The target is a putative helix-turn-helix domain of a transposase from an Acidobacteriota bacterium, possibly one domain of a longer protein. Helix-turn-helix folds are best known for binding DNA.

Target sequence: MSKIRRTYKYRLWPNRKQREVLFSTLEVCRQLYNDALKERREAWKLCRTCVSFSMQSAQLPACKAADPALGKVYSQVLQDVLHRVDKTYQAFFRRGR

The binder is a nanobody of 122 residues, and its residues are numbered sequentially along the chain rather than by an antibody scheme.

Starting nanobody, the first parent sequence: QVQLQESGGGLVQAGGSLRLSCAASGTILRDVGSGWYRQAPGKEREFVATILFLGLTLYADSVKGRFTISRDNAKNTVYLQMNSLKPEDTAVYYCAVLAPIPGNPDEEKLYWGQGTQVTVSS

Structure prediction before any mutation:
């Protein structure tokens, strides 16, 4: 088998179509992150309830069904977003007395 | 300005059902958390149910399995379906939303409706 001398173009060099998908995905993730933080704050203000990662992750299928933009993003990516929300929120509580 | 109008209360026999509605103006219910609270005579107002920004629903233990909160974004209305009603569910029911203060979007305020009476007879 001959040795490959071609330069592989990894995702580091996206074409125009790949750039559009990447930007769209990043915007969806940013919006979900902000919305999930807002949901946790609302739960505390409305009913003194701490929303968990498990609770938010469990509603993802319904959210994806209701929002085509979310539906186009793989669930593991969206779950990672929600995990980051959880870490951010826990850090906030540790600083707040 | 945010305004909330509850409707759908009334007198119902134990075991019956009612659906409460809360029509909102001055805010978009899709963008805010909202919920239902109730106050019986001589008692403090208590949490009943909430539907949060992404659609997560939370309930007081006393109503779980009997009450369902929902939201209709096209009508800008939040609902409380109350099934298997008991005399202890008798109260004035209030709708509330957590919405930004005009001119200060980083702060939120809880806005209340005027309430609707629910009376459950034995």
């Amino acid at each position: 088998m001959s040795k490959i001398r071609r330069t592989y173009k990894y995702r580091l060099w996206p074409n125009r179509k790949q750039r559009e998908v990447l930007f769209s995905t990043l915007e969806v993730c940013r919006q979900l992150y902000n919305d999930a933080l807002k949901e946790r704050r609302e739960a505390w203000k409305l009913c003194r309830t701490c929303v968990s990662f498990s609770m938010q992750s469990a509603q993802l299928p319904a959210c994806k069904a209701a929002d085509p933009a979310l539906g186009k993003v793989y669930s593991q990516v969206l779950q990672d977003v929600l995990h980051r929300v959880d870490k951010t929120y826990q850090a906030f509580f540790r600083r707040g007395r | 300005q945010v305004q909330l109008q509850e409707s759908g209360g009334g007198l119902v026999q134990a075991g019956g059902s009612l659906r409460l509605s809360c029509a909102a103006s001055g805010t978009i219910l899709r963008d805010v958390g909202s919920g239902w609270y109730r106050q019986a005579p001589g008692k403090e107002r208590e949490f009943v149910a909430t539907i949060l920004f992404l659609g997560l629903t939370l309930y007081a233990d006393s109503v779980k399995g009997r009450f369902t909160i929902s939201r209709d974004n096209a009508k800008n209305t939040v609902y409380l379906q109350m099934n298997s009603l008991k005399p202890e569910d008798t109260a004035v029911y209030y709708c509330a939303v957590l919405a930004p203060i005009p001119g200060n979007p980083d702060e939120e305020k809880l806005y209340w409706g005027q309430g609707t009476q629910v009376t459950v007879s034995s």

The site on the target is mostly helical, running from Leu32 to Leu46 and again from Met55 to Cys63, with a loop between them that offers Cys47, Thr49, Cys50 and Val51. It mixes greasy patches with charge: Asp35, Glu39 and Glu42 are acidic, while Lys38, Arg41 and Lys45 are basic. The nanobody covers it chiefly with CDR2, where Leu52, Phe53, Leu54, Leu56 and Leu58 form a hydrophobic run. Leu98 and Glu108 of CDR3 add packing and a salt bridge, and several binder backbone groups hydrogen-bond to the target. Nothing here is measured: the structures are models, and each reported effect rests on how a structure prediction model scores the interface.

The first round combines S34H, L54E and L110Y. In the parent sequence, the binder's Leu54 sits in CDR2 against Asp35, Ala36 and Glu39 of the target, and its backbone hydrogen-bonds to Glu39. Ser34 and Leu110 only graze Leu46. The triple mutant is expected to weaken binding severely, so the parent sequence stands. The modelled interface is too uncertain to read new contacts. A plausible contributor is Glu54, which would put negative charge beside Asp35 and Glu39, but the three mutations are not separated.

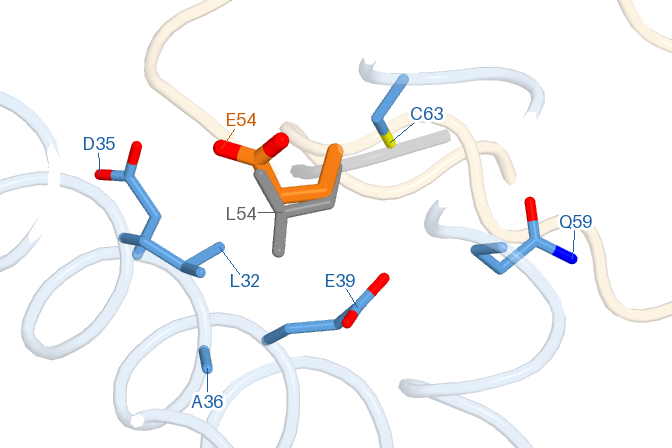
Close-up of L54E, with the old side chain in gray, the new one in orange and target residues including Asp35, Ala36 and Glu39 in blue. Each close-up shows one of several predicted models, with close polar atoms joined by dashes; only those that persist from model to model count as bonds in the text.

The next round is a single mutation in CDR3, L98Y. The parent's Leu98 nestles against Glu42, Lys45 and Leu46 of the target. For the binder carrying L98Y, the association with the target is predicted to be disfavored relative to the parent sequence, which is kept. The model does not settle on a clear placement for Tyr98, so its contacts can't explain the loss. Perhaps the bulkier, more polar tyrosine suits this small patch less well than leucine.

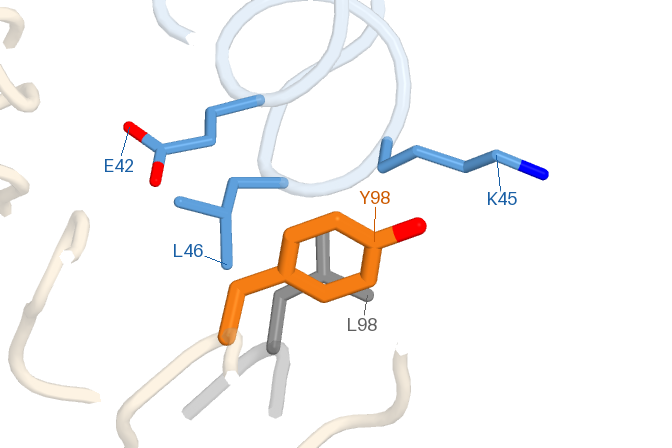
Close-up of L98Y, with Glu42, Lys45 and Leu46 of the target.

Now L52H and L110V go in together. Leu52, in CDR2, lies against Glu39, Glu42 and Ala43 of the target, while Leu110 has only a marginal contact with Leu46. With the parent sequence as the baseline, the pair is predicted to lower affinity for the target by a large margin, and neither mutation is carried forward. Again the pose is too vague to interpret. Swapping a greasy leucine for polar histidine may cost packing at position 52, though L110V could share the blame.

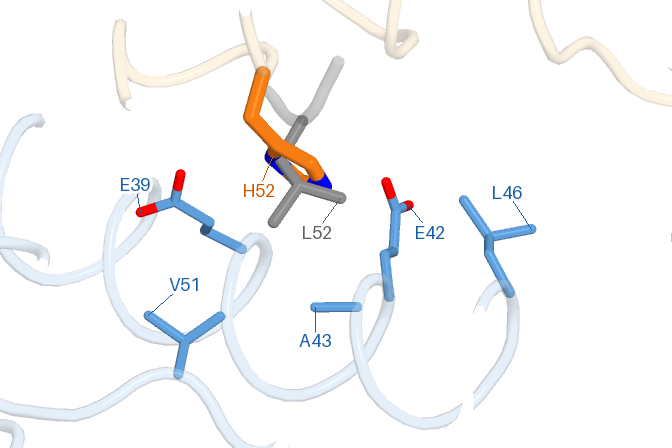
Close-up of L52H, with Glu39, Glu42, Ala43, Leu46 and Val51 of the target.

Three mutations come next: D31G, F53L and L58V. Asp31, in CDR1, offers a backbone hydrogen bond to the target's Lys38. Phe53 packs against Asp35 and Lys38 and makes a backbone hydrogen bond to Glu42, and Leu58 rests on Cys47 and Thr49. Of the two, the parent sequence and the triple mutant, the better binder of the target is predicted to be the mutant, which becomes the new parent sequence. Gly31 keeps its backbone bond, and Leu53 keeps its contacts while adding Glu39. Val58 retains only Cys47, and the backbone of Leu56 loses its bond to Glu39. The contacts thus give a mixed picture, and they don't show which mutation brings the gain.

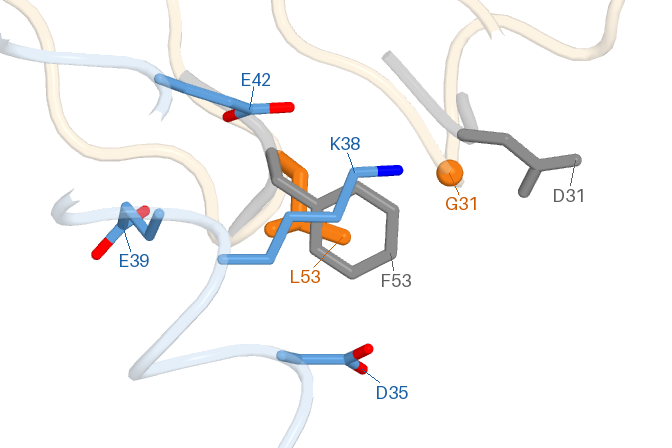
Close-up of F53L and D31G, with Asp35, Lys38, Glu39 and Glu42 of the target.

The following round takes G31R, L53F and L98Y together. In the current parent sequence, Gly31 touches Lys38 through its backbone, Leu53 packs on Asp35, Lys38 and Glu39 with a backbone bond to Glu42, and Leu98 covers Glu42, Lys45 and Leu46. If this triple goes ahead, the parent sequence is predicted to be much the better binder of the target, so it stays. Arg31 makes only the same backbone bond, and Phe53 reproduces leucine's contacts. Tyr98 loses Glu42, which may contribute, but the contacts alone hardly account for so large a drop.

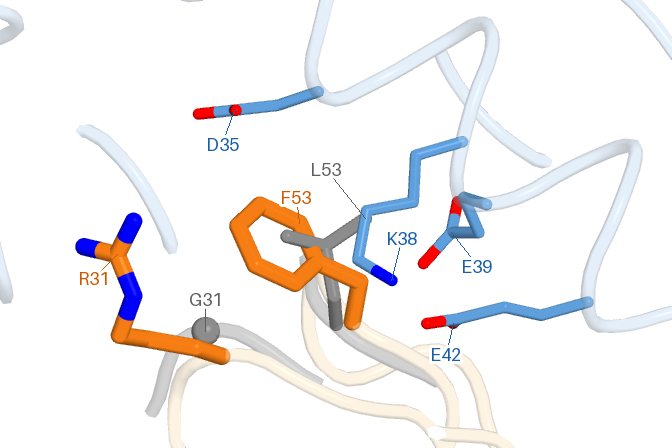
Close-up of L53F and G31R, with Asp35, Lys38, Glu39 and Glu42 of the target.

Two CDR2 positions change next, L53F and V58F. Leu53 holds the contacts just described, and Val58 touches only Cys47 of the target. With both mutations in place, binding to the target is predicted to be weaker than for the parent sequence, which is retained. Phe58 reaches Cys47, Thr49, Val51 and Met55, and the backbone of Leu56 regains its bond to Glu39. Phe53, however, gives up Glu39. The wider contact at 58 evidently doesn't rescue the pair, and this round alone can't say which residue is at fault.

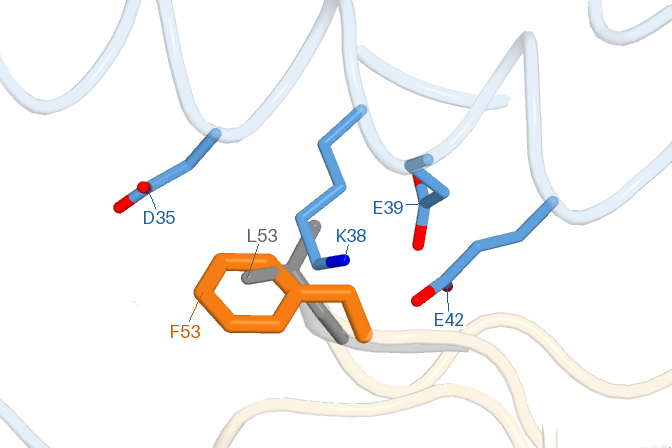
Close-up of L53F, with Asp35, Lys38, Glu39 and Glu42 of the target.

Attention shifts to CDR3 with P102F, E108F and L110K. Pro102 has no steady contact with the target, Glu108 forms salt bridges with Lys38 and Lys45, and Leu110 skims Leu46. The combination is expected to weaken binding, and the parent sequence carries on. Phe108 packs on Lys38 but can't replace the salt bridges, because it has no charge; that is the likeliest reason, though not an isolated one. Phe102 still finds no partner, and Lys110 makes only slight contact with Lys45 and Leu46.

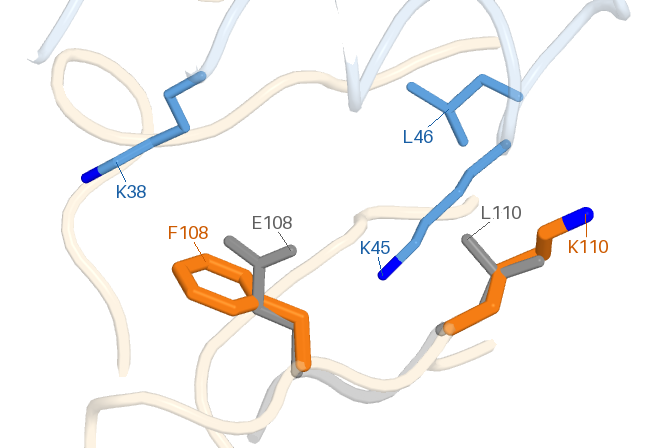
Close-up of E108F and L110K, with Lys38, Lys45 and Leu46 of the target.

The next pair is G55K in CDR2 and L98P in CDR3. Gly55 lightly touches Glu39 and Gln59 of the target, and Leu98 has its usual place over Glu42, Lys45 and Leu46. For the binder carrying both, the association with the target is predicted to be disfavored relative to the parent sequence, so neither is kept. Lys55 reaches Ala62 and Cys63, but Pro98 loses Lys45, Leu52 loses Glu42, and the backbone bond from Leu53 to Glu42 disappears. The binder's Glu108 also ends up near Glu42, where like charges should repel. Together these changes plausibly explain the loss.

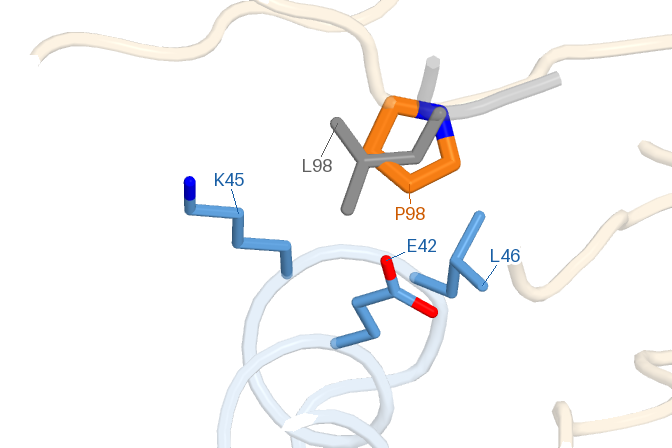
Close-up of L98P, with Glu42, Lys45 and Leu46 of the target.

L52Y, L53I and L98Q then alter three hydrophobic contacts at once. Leu52 packs on Glu39, Glu42 and Ala43, Leu53 on Asp35, Lys38 and Glu39, and Leu98 on Glu42, Lys45 and Leu46. With the parent sequence as the baseline, this triple is predicted to lower affinity for the target greatly, and the parent sequence remains. No reliable pose emerges, so the contacts can't assign the damage. Polar glutamine in place of Leu98 is one reasonable suspect among three.

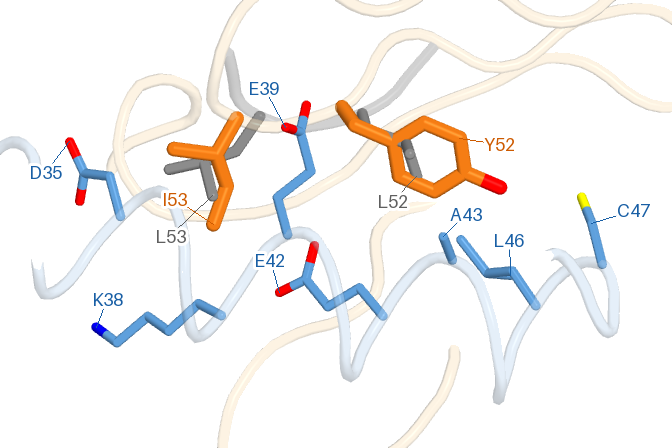
Close-up of L52Y and L53I, with target residues including Asp35, Glu39, Glu42 and Ala43.

V58F is tried by itself this time, with Leu53 left in place. Val58 still touches only Cys47 of the target. Of the two, the parent sequence and the V58F variant, the better binder of the target is predicted to be the variant, and Phe58 is carried forward. It packs on Cys47, Thr49, Val51 and Met55, while Leu98 loses its contact with Leu46. The larger aromatic ring probably pays off by covering more of this mostly hydrophobic pocket. The comparison also isolates L53F as harmful in the earlier pair, since adding it to V58F turns a predicted gain into a loss.

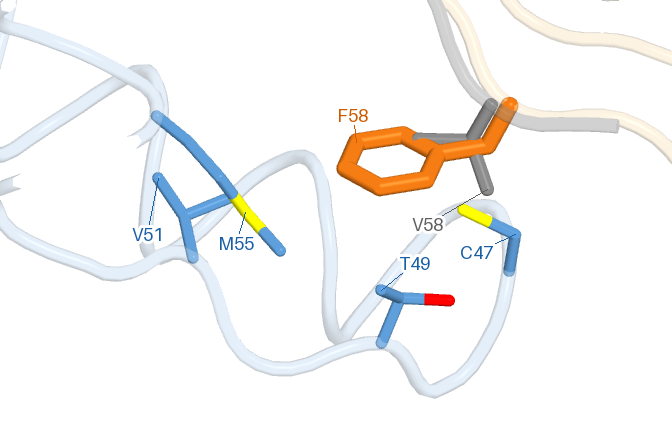
Close-up of V58F, with Cys47, Thr49, Val51 and Met55 of the target.

P105E changes a CDR3 residue that has no steady contact with the target. If P105E goes ahead, the parent sequence is predicted to be roughly matched as a binder of the target, and it is left unchanged. Glu105 finds no steady contact either, which fits the lack of a clear effect.

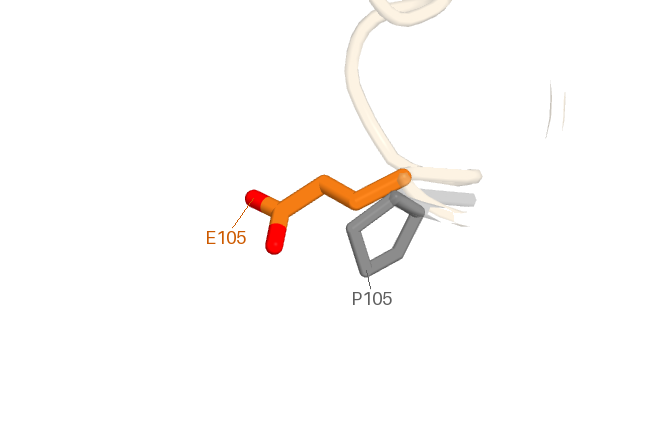
Close-up of P105E, with no target residue close enough to be drawn.

G31R now returns, paired with L56V. Gly31 contributes its backbone bond to Lys38. Leu56 packs on Glu39, Val51, Met55 and Gln59 and makes a backbone bond to Gln59. With both mutations in place, binding to the target is predicted to be stronger than for the parent sequence, and the double mutant takes over that role. Arg31 keeps the backbone bond and adds a salt bridge to Asp35, a natural match of opposite charges. Val56 keeps the packing, and its backbone bond moves to Glu39. Leu54 also gains Cys63. The salt bridge is an attractive explanation, but the two mutations are not separated.

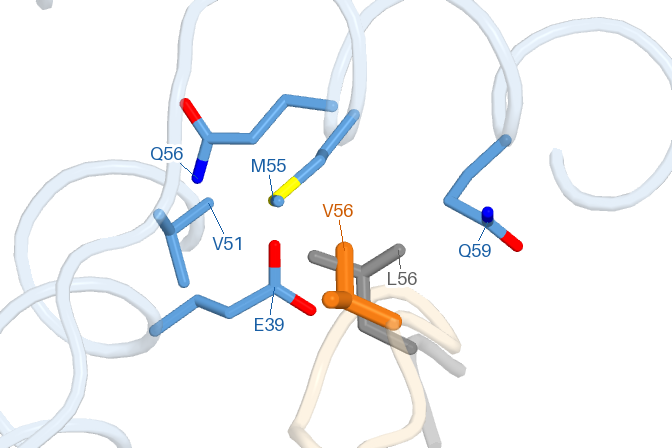
Close-up of L56V, with Glu39, Val51, Met55, Gln56 and Gln59 of the target.

Next come L53F and D106L. In the new parent sequence, Leu53 packs on Asp35 and Lys38 with its backbone bond to Glu42, and Asp106 has no steady partner on the target. The pair is expected to weaken binding sharply, and the parent sequence stays. Phe53 trades Lys38 for Glu39 and keeps the backbone bond, while Leu106 remains without a steady contact. So modest a change in contacts doesn't explain the size of the loss.

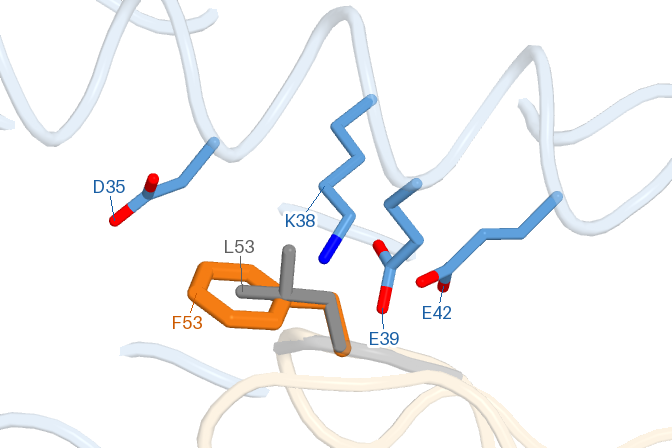
Close-up of L53F, with Asp35, Lys38, Glu39 and Glu42 of the target.

D106L is then tested alone, at the same CDR3 position without a steady target contact. For the binder carrying D106L, the association with the target is predicted to be about on par with the parent sequence, which is not replaced. Leu106 gains no contact of its own, though Leu98 recovers Leu46. The near-neutral result points to L53F as the source of the previous round's loss.

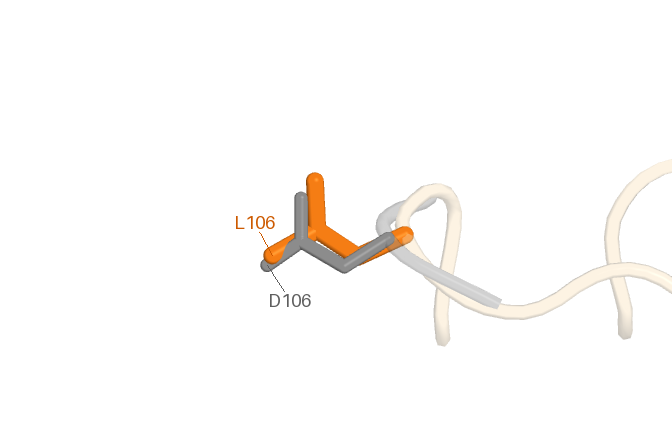
Close-up of D106L, with no target residue close enough to be drawn.

L53F appears once more, now with E108F. Leu53 has the contacts it had before, and Glu108 forms salt bridges with Lys38 and Arg41 of the target. With the parent sequence as the baseline, the pair is predicted to lower affinity for the target by a wide margin, so both residues revert. The model gives no trustworthy placement for either phenylalanine. Losing the negative charge opposite two basic residues may add to the harm already seen with Phe53.

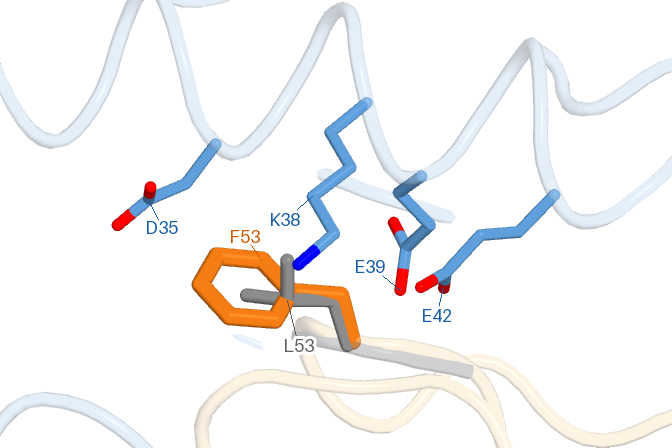
Close-up of L53F, with Asp35, Lys38, Glu39 and Glu42 of the target.

The last round joins L52R and L98H. Leu52 packs on Glu39, Glu42 and Ala43, and Leu98 on Glu42 and Lys45. Of the two, the parent sequence and the double mutant, the better binder of the target is predicted to be the parent sequence, by a large margin. Arg52 does form a salt bridge with Glu42, His98 hydrogen-bonds to the same residue, and the binder's Arg30 pairs with Asp67. Yet the backbone bonds from Arg31 to Lys38, Leu53 to Glu42 and Gly55 to Glu39 are all lost, and Glu108 sits near the like-charged Glu42. The new polar contacts apparently don't repay those losses.

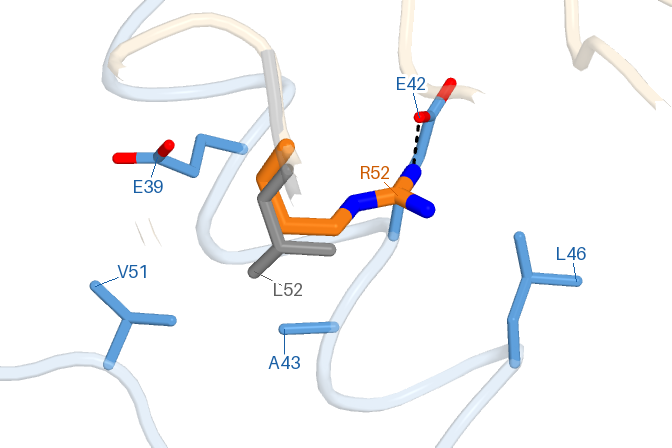
Close-up of L52R, with Glu39, Glu42, Ala43, Leu46 and Val51 of the target.

The overall best is therefore the parent sequence from the G31R and L56V round. It differs from the starting nanobody by D31R, F53L, L56V and L58F, and is predicted to bind far better.

Final nanobody: QVQLQESGGGLVQAGGSLRLSCAASGTILRRVGSGWYRQAPGKEREFVATILLLGVTFYADSVKGRFTISRDNAKNTVYLQMNSLKPEDTAVYYCAVLAPIPGNPDEEKLYWGQGTQVTVSS

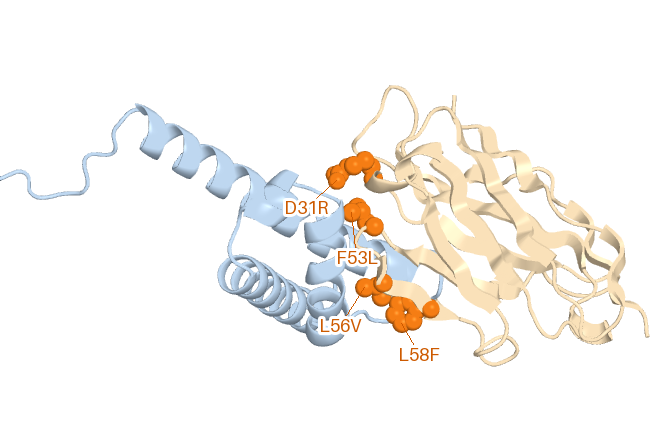
The whole final complex, with the target in pale blue, the binder in pale orange and the side chains that differ from the start as orange spheres.

What the predictions favor is a compact hydrophobic CDR2 framed by well-placed charge. Position 58 carries the clearest gain: a large aromatic side chain fills the pocket around Cys47, Thr49, Val51 and Met55 better than valine does. Position 53 prefers leucine, and phenylalanine there is costly even though its contacts look similar. Position 98 also favors leucine; tyrosine loses on its own, and proline, glutamine and histidine all sit in losing combinations. Leucine at 52 and 54 looks worth keeping, with less certainty, because every replacement there is tested alongside others.

Charge should answer charge. Arginine at 31 can pair with Asp35, and glutamate at 108 suits the basic group of Lys38, Arg41 and Lys45, though neither effect is isolated. Valine at 56 is compatible with the best design, but its own share is unknown. Positions 105 and 106 make no steady contact, and the changes tried there matter little. What to avoid is acidic side chains facing Asp35, Glu39 or Glu42, and polar swaps in the leucine patch that win one new bond while the backbone hydrogen bonds around it fall away.